# Reviewing a minibinder against a Ponticaulis DUF306 protein

The starting design was a 67-residue minibinder set against a DUF306 domain-containing protein from Ponticaulis sp. All structures and binding effects described here were computed, and none was measured.

Target sequence: MYRMLSLFCLSLGLAACATPEPPESTPGGDVLAVRLSMNEWVVENLMDAGIPDNAHATLTFTEDGAVSGSTGCNRYNGTWTLSGDQLVFGPIASTRRACFGALNDMEQKFLSVLQEPATLSLDQTGLLRLQSANGSIEAR

Starting binder: QLDFDEFERIIRNFLKNFYPGYTATARIKRDGDKLIAYVYLRDEDGDEAYMIFEWDKNNIVVYEFER

The binder's fourth strand ran alongside a target strand, with Ile60 and Val62 making backbone hydrogen bonds to the target's Ile92 and Ser94. Farther along, binder Glu64 formed a salt bridge with target Arg75. The binder's first helix covered the adjoining surface: Phe14 rested on the target's Asn77, Phe18 lay over its Arg75 and Tyr76, and Asn17 hydrogen-bonded to its Ser68. Binder Glu6, Ile10 and Trp55 gathered around target Pro91.

Each step made substitutions in the baseline, the best design up to that point, and was compared with it.

## Step 1: N59R

Binder Asn59, on the fourth strand, only grazed the target's Ile92 and Gln115. Replacing it with arginine left predicted affinity about the same, and the baseline stood. The binder shifted, but Arg59 merely brushed Ile92, apparently finding no partner for its charge.

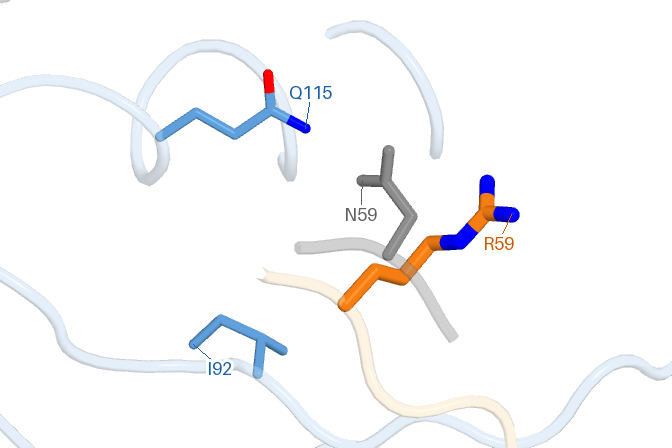
N59R beside target Ile92 and Gln115, with the old side chain gray, the new one orange and target residues blue, as in all the close-ups. Here and below, any dashes link polar atoms that lie close in one sampled model; a bond that most other predictions lack is treated as absent in the text.

## Step 2: I60M

Ile60 paired its backbone with the target's Ile92 and Ser94 and set its side chain against Pro91 and Ala93. With methionine there, computed binding went down, and the substitution was dropped. The variant could not be placed reliably on the target. Methionine is longer and lacks the beta-branching that favors a strand, so it may have unsettled the pairing.

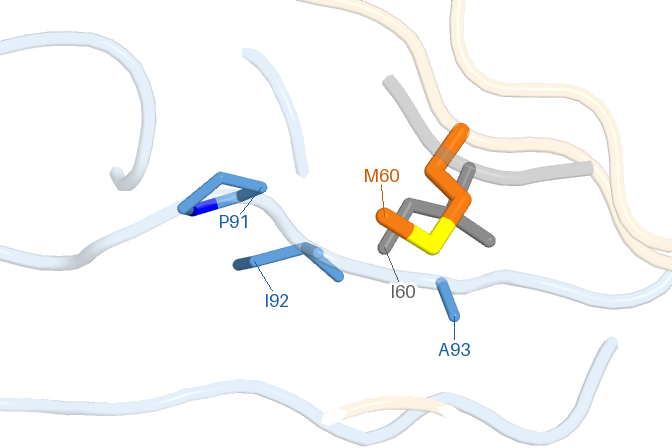
I60M with target Pro91, Ile92 and Ala93.

## Step 3: F18K and R67Q

Phe18, on the binder's helix, covered target Arg75 and Tyr76, while Arg67, at the binder's tail, had no lasting contact. The double variant was a far poorer predicted binder and was set aside. Its position on the target was uncertain. Trading an aromatic ring for a positive charge beside Arg75 was the likelier cause, though the two substitutions were not separated.

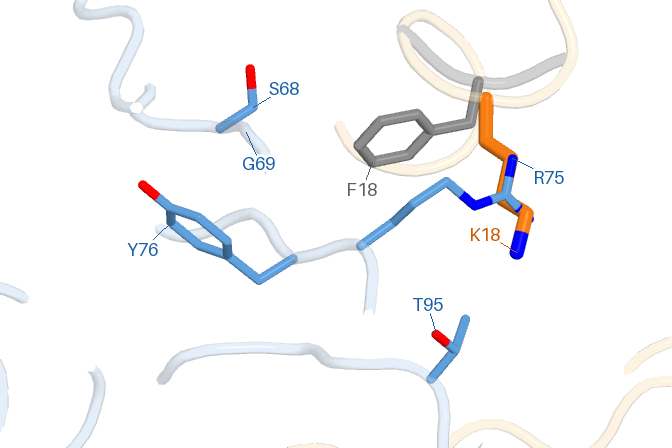
F18K, laid onto the baseline's pose, with target Ser68, Gly69, Arg75, Tyr76 and Thr95.

## Step 4: Y63F and R67H

Tyr63, on the binder's fourth strand, made glancing contact with target Arg96, and Arg67 stayed clear of the interface. Predicted affinity was essentially unchanged, so the baseline remained. Neither Phe63 nor His67 engaged the target consistently, suggesting that the tyrosine's hydroxyl and the terminal arginine had contributed little.

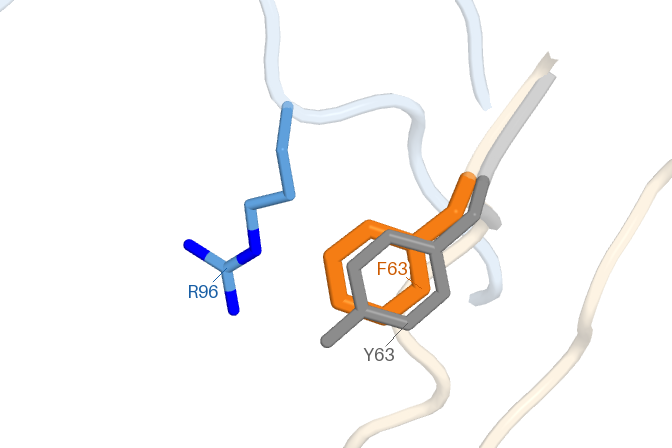
Y63F near target Arg96.

## Step 5: I60W

Tryptophan replaced the binder's Ile60, whose side chain met target Pro91 and Ala93 within the paired strands. Computed binding fell sharply, and the isoleucine stayed. No dependable bound arrangement emerged. Together with the methionine result, this suggested a tight space in which a large ring would push the backbones apart.

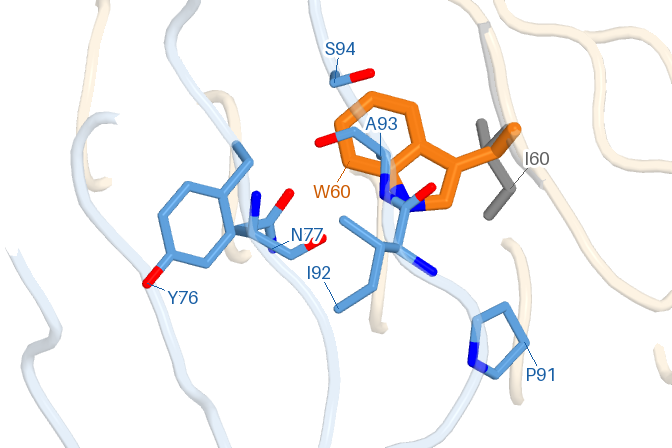
I60W, laid onto the baseline's pose, with target Tyr76, Asn77, Pro91, Ile92, Ala93 and Ser94.

## Step 6: I10N and I60V

Ile10, on the binder's helix, touched target Pro91 and had a backbone hydrogen bond to Asn77. Ile60 met the same proline and Ala93. Changing both left computed binding roughly level, and neither substitution was adopted.

Asn10 hydrogen-bonded to the backbone of Pro91. Val60 lost the proline but kept Ala93 and the strand pairing, while binder Asn58 came against target Gln115. Both substitutions might have been neutral, or their effects might have cancelled.

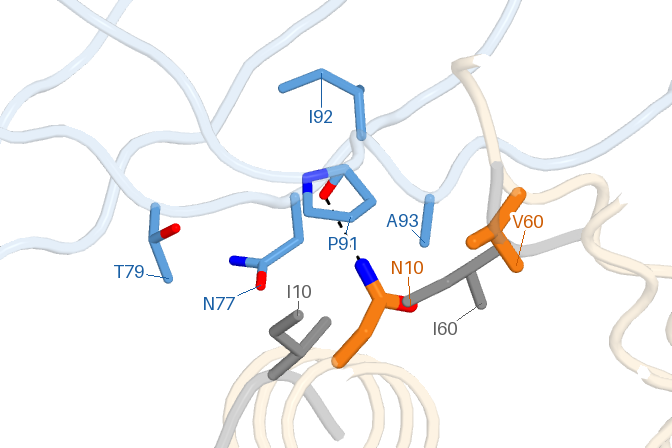
I10N and I60V with target Asn77, Thr79, Pro91, Ile92 and Ala93.

## Step 7: F14K and V61Q

The binder's Phe14 rested on target Asn77, and its Val61 leaned on Arg96. Predicted affinity was much lower with lysine and glutamine in their places, and the pair was discarded. The model gave no trustworthy placement. Putting a charge where a ring had filled the interface could have been costly, but the glutamine's share was unknown.

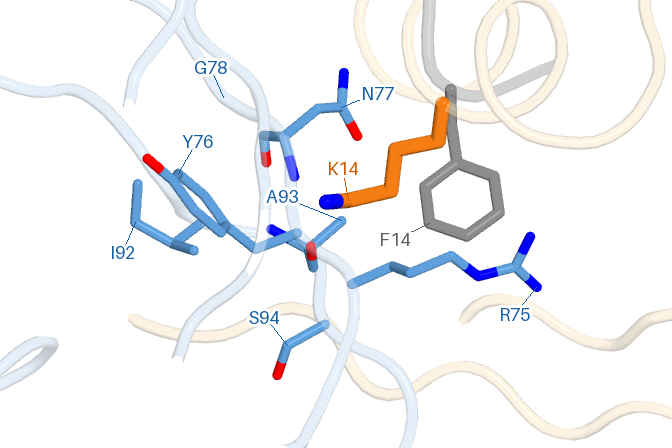
F14K, laid onto the baseline's pose, with target Arg75, Tyr76, Asn77, Gly78, Ile92, Ala93 and Ser94.

## Step 8: K16M

Lys16, on the binder's helix, came just within reach of the target's Asp64. Methionine made no appreciable difference to predicted affinity and was not kept. Met16 found no regular partner, and the lysine's charge had probably been too peripheral to matter.

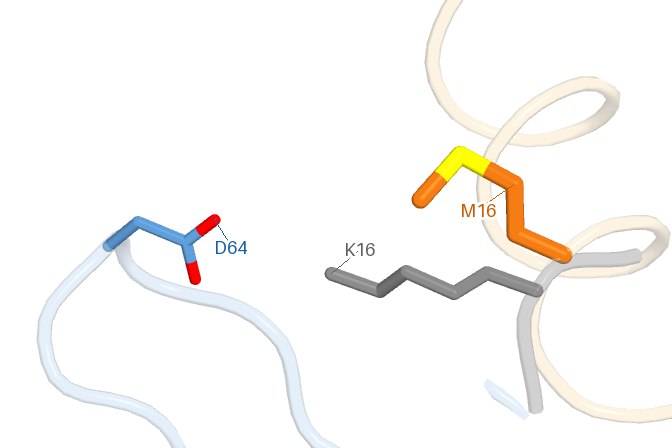
K16M near target Asp64.

## Step 9: R9K and F18N

Both substitutions fell on the binder's helix, where Arg9 skimmed target Thr79 and Phe18 lay across Arg75 and Tyr76. The result was a poorer predicted binder, leaving the baseline in place. How it sat was unresolved. R9K conserved the charge at a marginal contact, so suspicion fell mainly, without proof, on the loss of the broad ring at position 18.

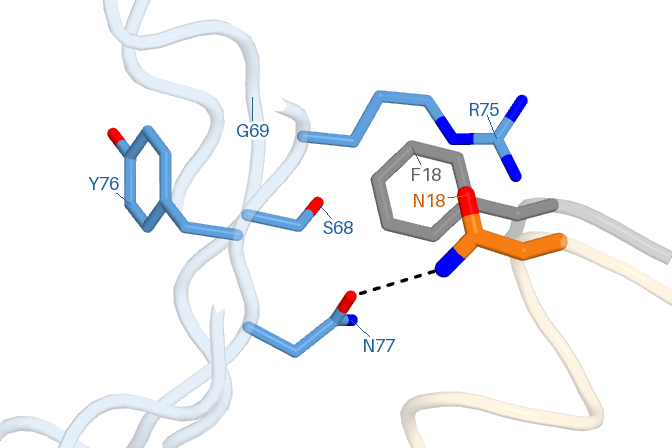
F18N with target Ser68, Gly69, Arg75, Tyr76 and Asn77.

## Step 10: F18V and I60M

This step altered binder Phe18, over the target's Arg75 and Tyr76, along with Ile60, against its Pro91 and Ala93. Computed binding dropped steeply, and both were rejected. The complex had no well-defined arrangement. Since I60M alone had cost less, Val18 probably added to the loss: although hydrophobic, valine covers less surface than phenylalanine and suits a helix less well.

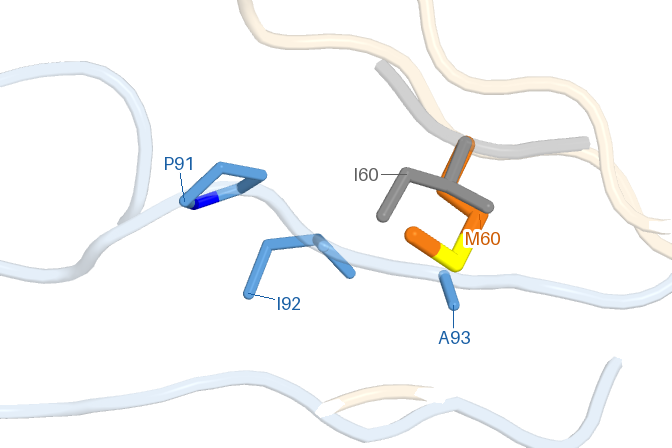
I60M, laid onto the baseline's pose, with target Pro91, Ile92 and Ala93.

## Step 11: V62M and R67L

Binder Val62 lay along the target's Ala93, Ser94 and Thr95, sharing backbone hydrogen bonding with Ser94. Arg67 had no persistent partner. The variant's predicted affinity was far lower, and it went no further. It could not be positioned with any certainty. Position 67 had tolerated histidine, so a long methionine crowding the paired strands seemed the more plausible cause.

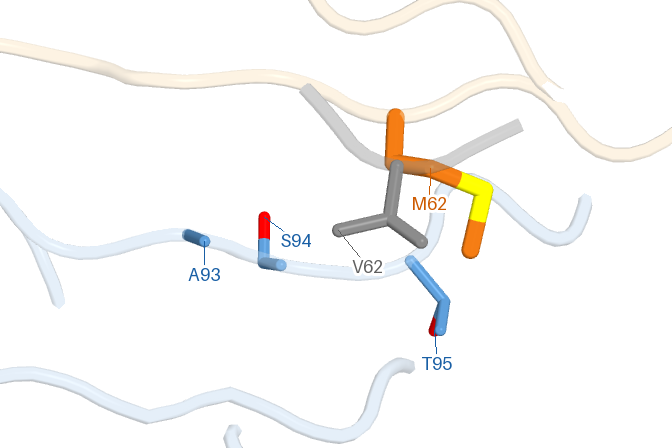
V62M with target Ala93, Ser94 and Thr95.

## Step 12: E64D

The binder's Glu64 bridged to target Arg75 and rested against Thr95. Shortening it to aspartate sent computed binding down, so glutamate was retained. Asp64 on the binder formed a salt bridge with target Arg97 instead, giving up both original contacts. Charge alone was apparently not enough, and glutamate's extra carbon seemed to supply the reach to Arg75.

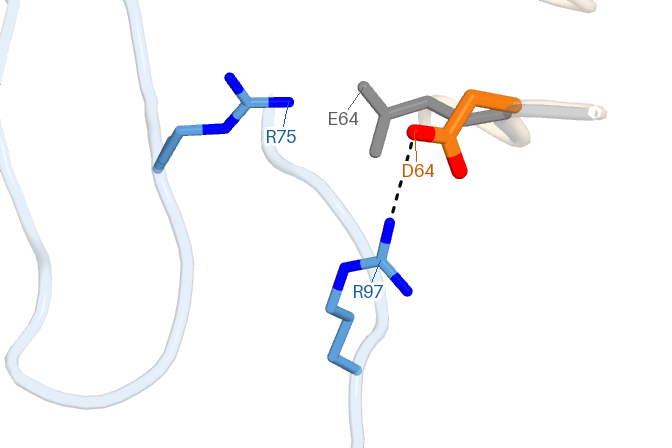
E64D with target Arg75 and Arg97, the old binder laid onto the new pose.

## Step 13: V61S

Val61, on the binder's fourth strand, had only a packing contact with Arg96 in a target loop. Serine made the design a better predicted binder, and V61S entered the baseline. Ser61 stayed against Arg96 and added a hydrogen bond to it. A small hydroxyl-bearing side chain probably suited this charged neighbor better than a purely nonpolar one.

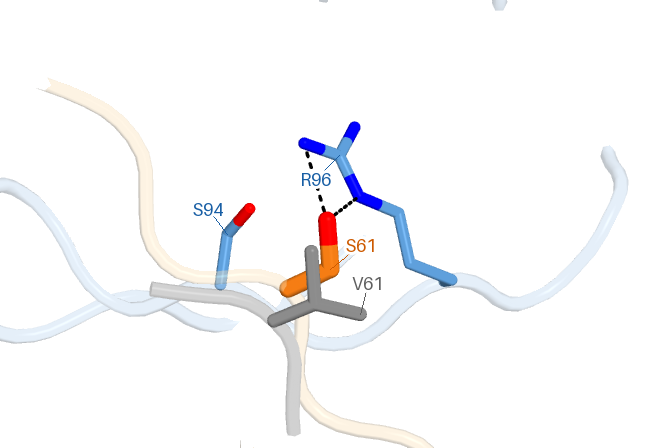
V61S with target Ser94 and Arg96.

## Step 14: V62H

In the new baseline, binder Val62 lay against target Ala93, Ser94 and Thr95, with backbone hydrogen bonds to both Ser94 and Arg96. Histidine lowered predicted affinity greatly and was not carried forward. No convincing complex was obtained. This lone substitution supported the reading of step 11, that a side chain bulkier than valine fitted poorly here.

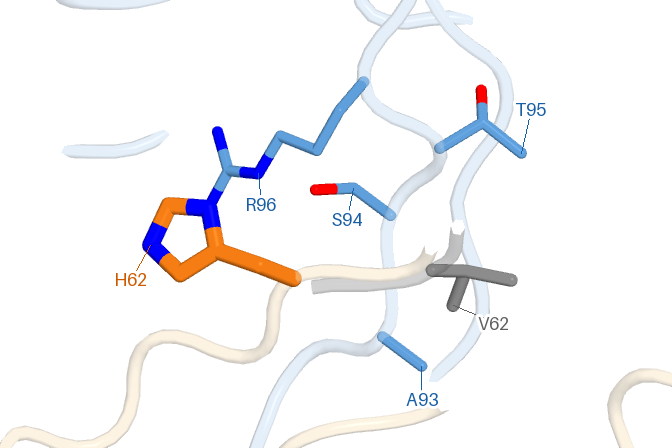
V62H, laid onto the baseline's pose, with target Ala93, Ser94, Thr95 and Arg96.

## Step 15: I60V

Valine was now tried by itself in place of binder Ile60, which still touched target Pro91 and Ala93 and paired with Ile92 and Ser94. Computed binding went up, and I60V joined V61S in the baseline.

Val60 kept the pairing and the Ala93 contact but released Pro91, and the binder resettled. Its Asn13 gained a backbone hydrogen bond to target Asn77, which Phe18 now also touched. Meanwhile binder Asn17 lost its bond to Ser68, and Val62 left Ala93. A smaller, still beta-branched residue may have let the binder seat more comfortably. The level result in step 6 could have reflected either Asn10 or the absence of Ser61.

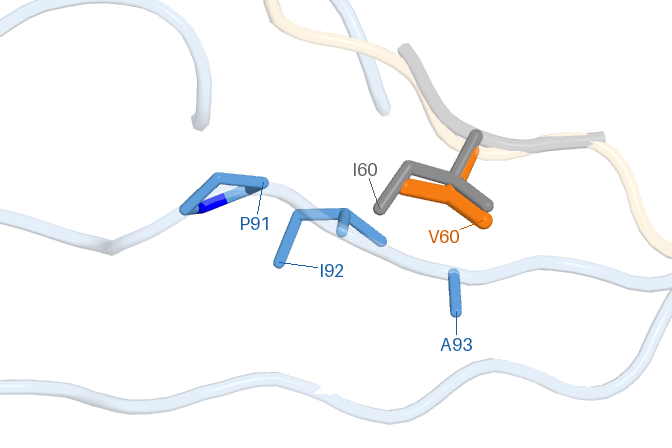
I60V with target Pro91, Ile92 and Ala93, the old binder laid onto the new pose.

## Step 16: N17E and N59R

By now the binder's Asn17 only brushed target Ser68 and Asn77, while its Asn59 hydrogen-bonded to Gln115. With both replaced, predicted affinity was higher, and the pair passed into the baseline.

Glu17 lay against Ser68 and restored a hydrogen bond to it, perhaps thanks to its longer reach. Arg59 exchanged Gln115 for a hydrogen bond to target Ser94 and ran alongside Arg96, despite their like charges. The binder moved again, and its Asn58 paired backbones with target Ile92. N59R had been neutral in step 1, but in a different setting, so neither substitution could be given sole credit.

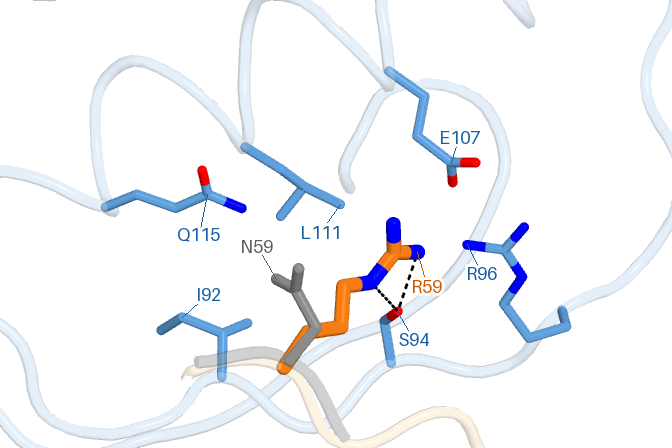
N59R with target Ile92, Ser94, Arg96, Glu107, Leu111 and Gln115.

## Step 17: E6G and F18W

On the binder's helix, Glu6 now made only faint contact with target Pro91, and Phe18 spanned Arg75, Tyr76 and Asn77. This combination was a poorer predicted binder and was not adopted. The binder shifted, with Gly6 out of contact and Trp18 keeping Arg75 and Tyr76 but trading Asn77 for Gly69. The larger ring may have displaced the helix, or glycine may have weakened it.

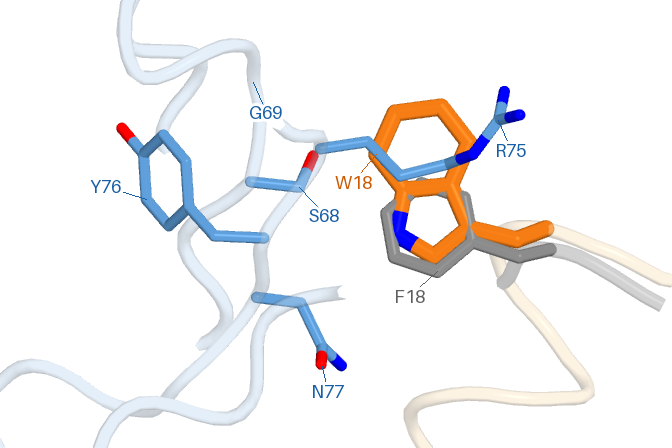
F18W with target Ser68, Gly69, Arg75, Tyr76 and Asn77.

## The resulting design

The best design was the one from step 16, carrying N17E, N59R, I60V and V61S. Its predicted affinity was far higher than the starting design's, and its interface was modelled with confidence.

Final binder: QLDFDEFERIIRNFLKEFYPGYTATARIKRDGDKLIAYVYLRDEDGDEAYMIFEWDKNRVSVYEFER

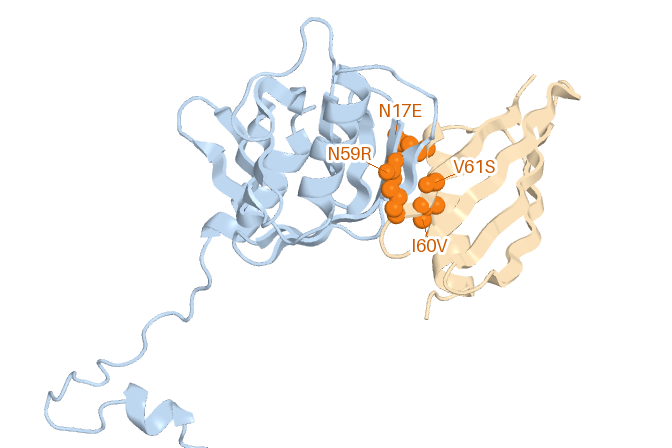
The whole final complex, with the target pale blue, the binder pale orange and the side chains that differ from the start as orange spheres.

## What the predictions favored

The predictions favored a binder strand paired with the target from Ile92 to Arg96, through the backbones of binder positions 58, 60 and 62. Small beta-branched side chains suited 60 and 62, with valine the best tried at both. Serine was preferred beside target Arg96 at position 61, although its hydrogen bond did not persist in the final model. At binder position 64, glutamate reached target Arg75 where aspartate did not.

On the binder's helix, the predictions favored keeping Phe14 and Phe18 over the target's Arg75 to Asn77 stretch, with the caveat that neither was ever changed alone. Glu17, reaching target Ser68, and Arg59, reaching Ser94, were favored as a pair. Binder Ile10 and Trp55 covered target Pro91, and Tyr19 hydrogen-bonded to Arg75, though the latter two were never varied. Binder positions 16, 63 and 67 showed some tolerance for change.

The changes to avoid, on these predictions, were longer or bulkier side chains at binder positions 60 and 62, a shorter acid at 64, and probably any loss of the phenylalanine rings at 14 and 18.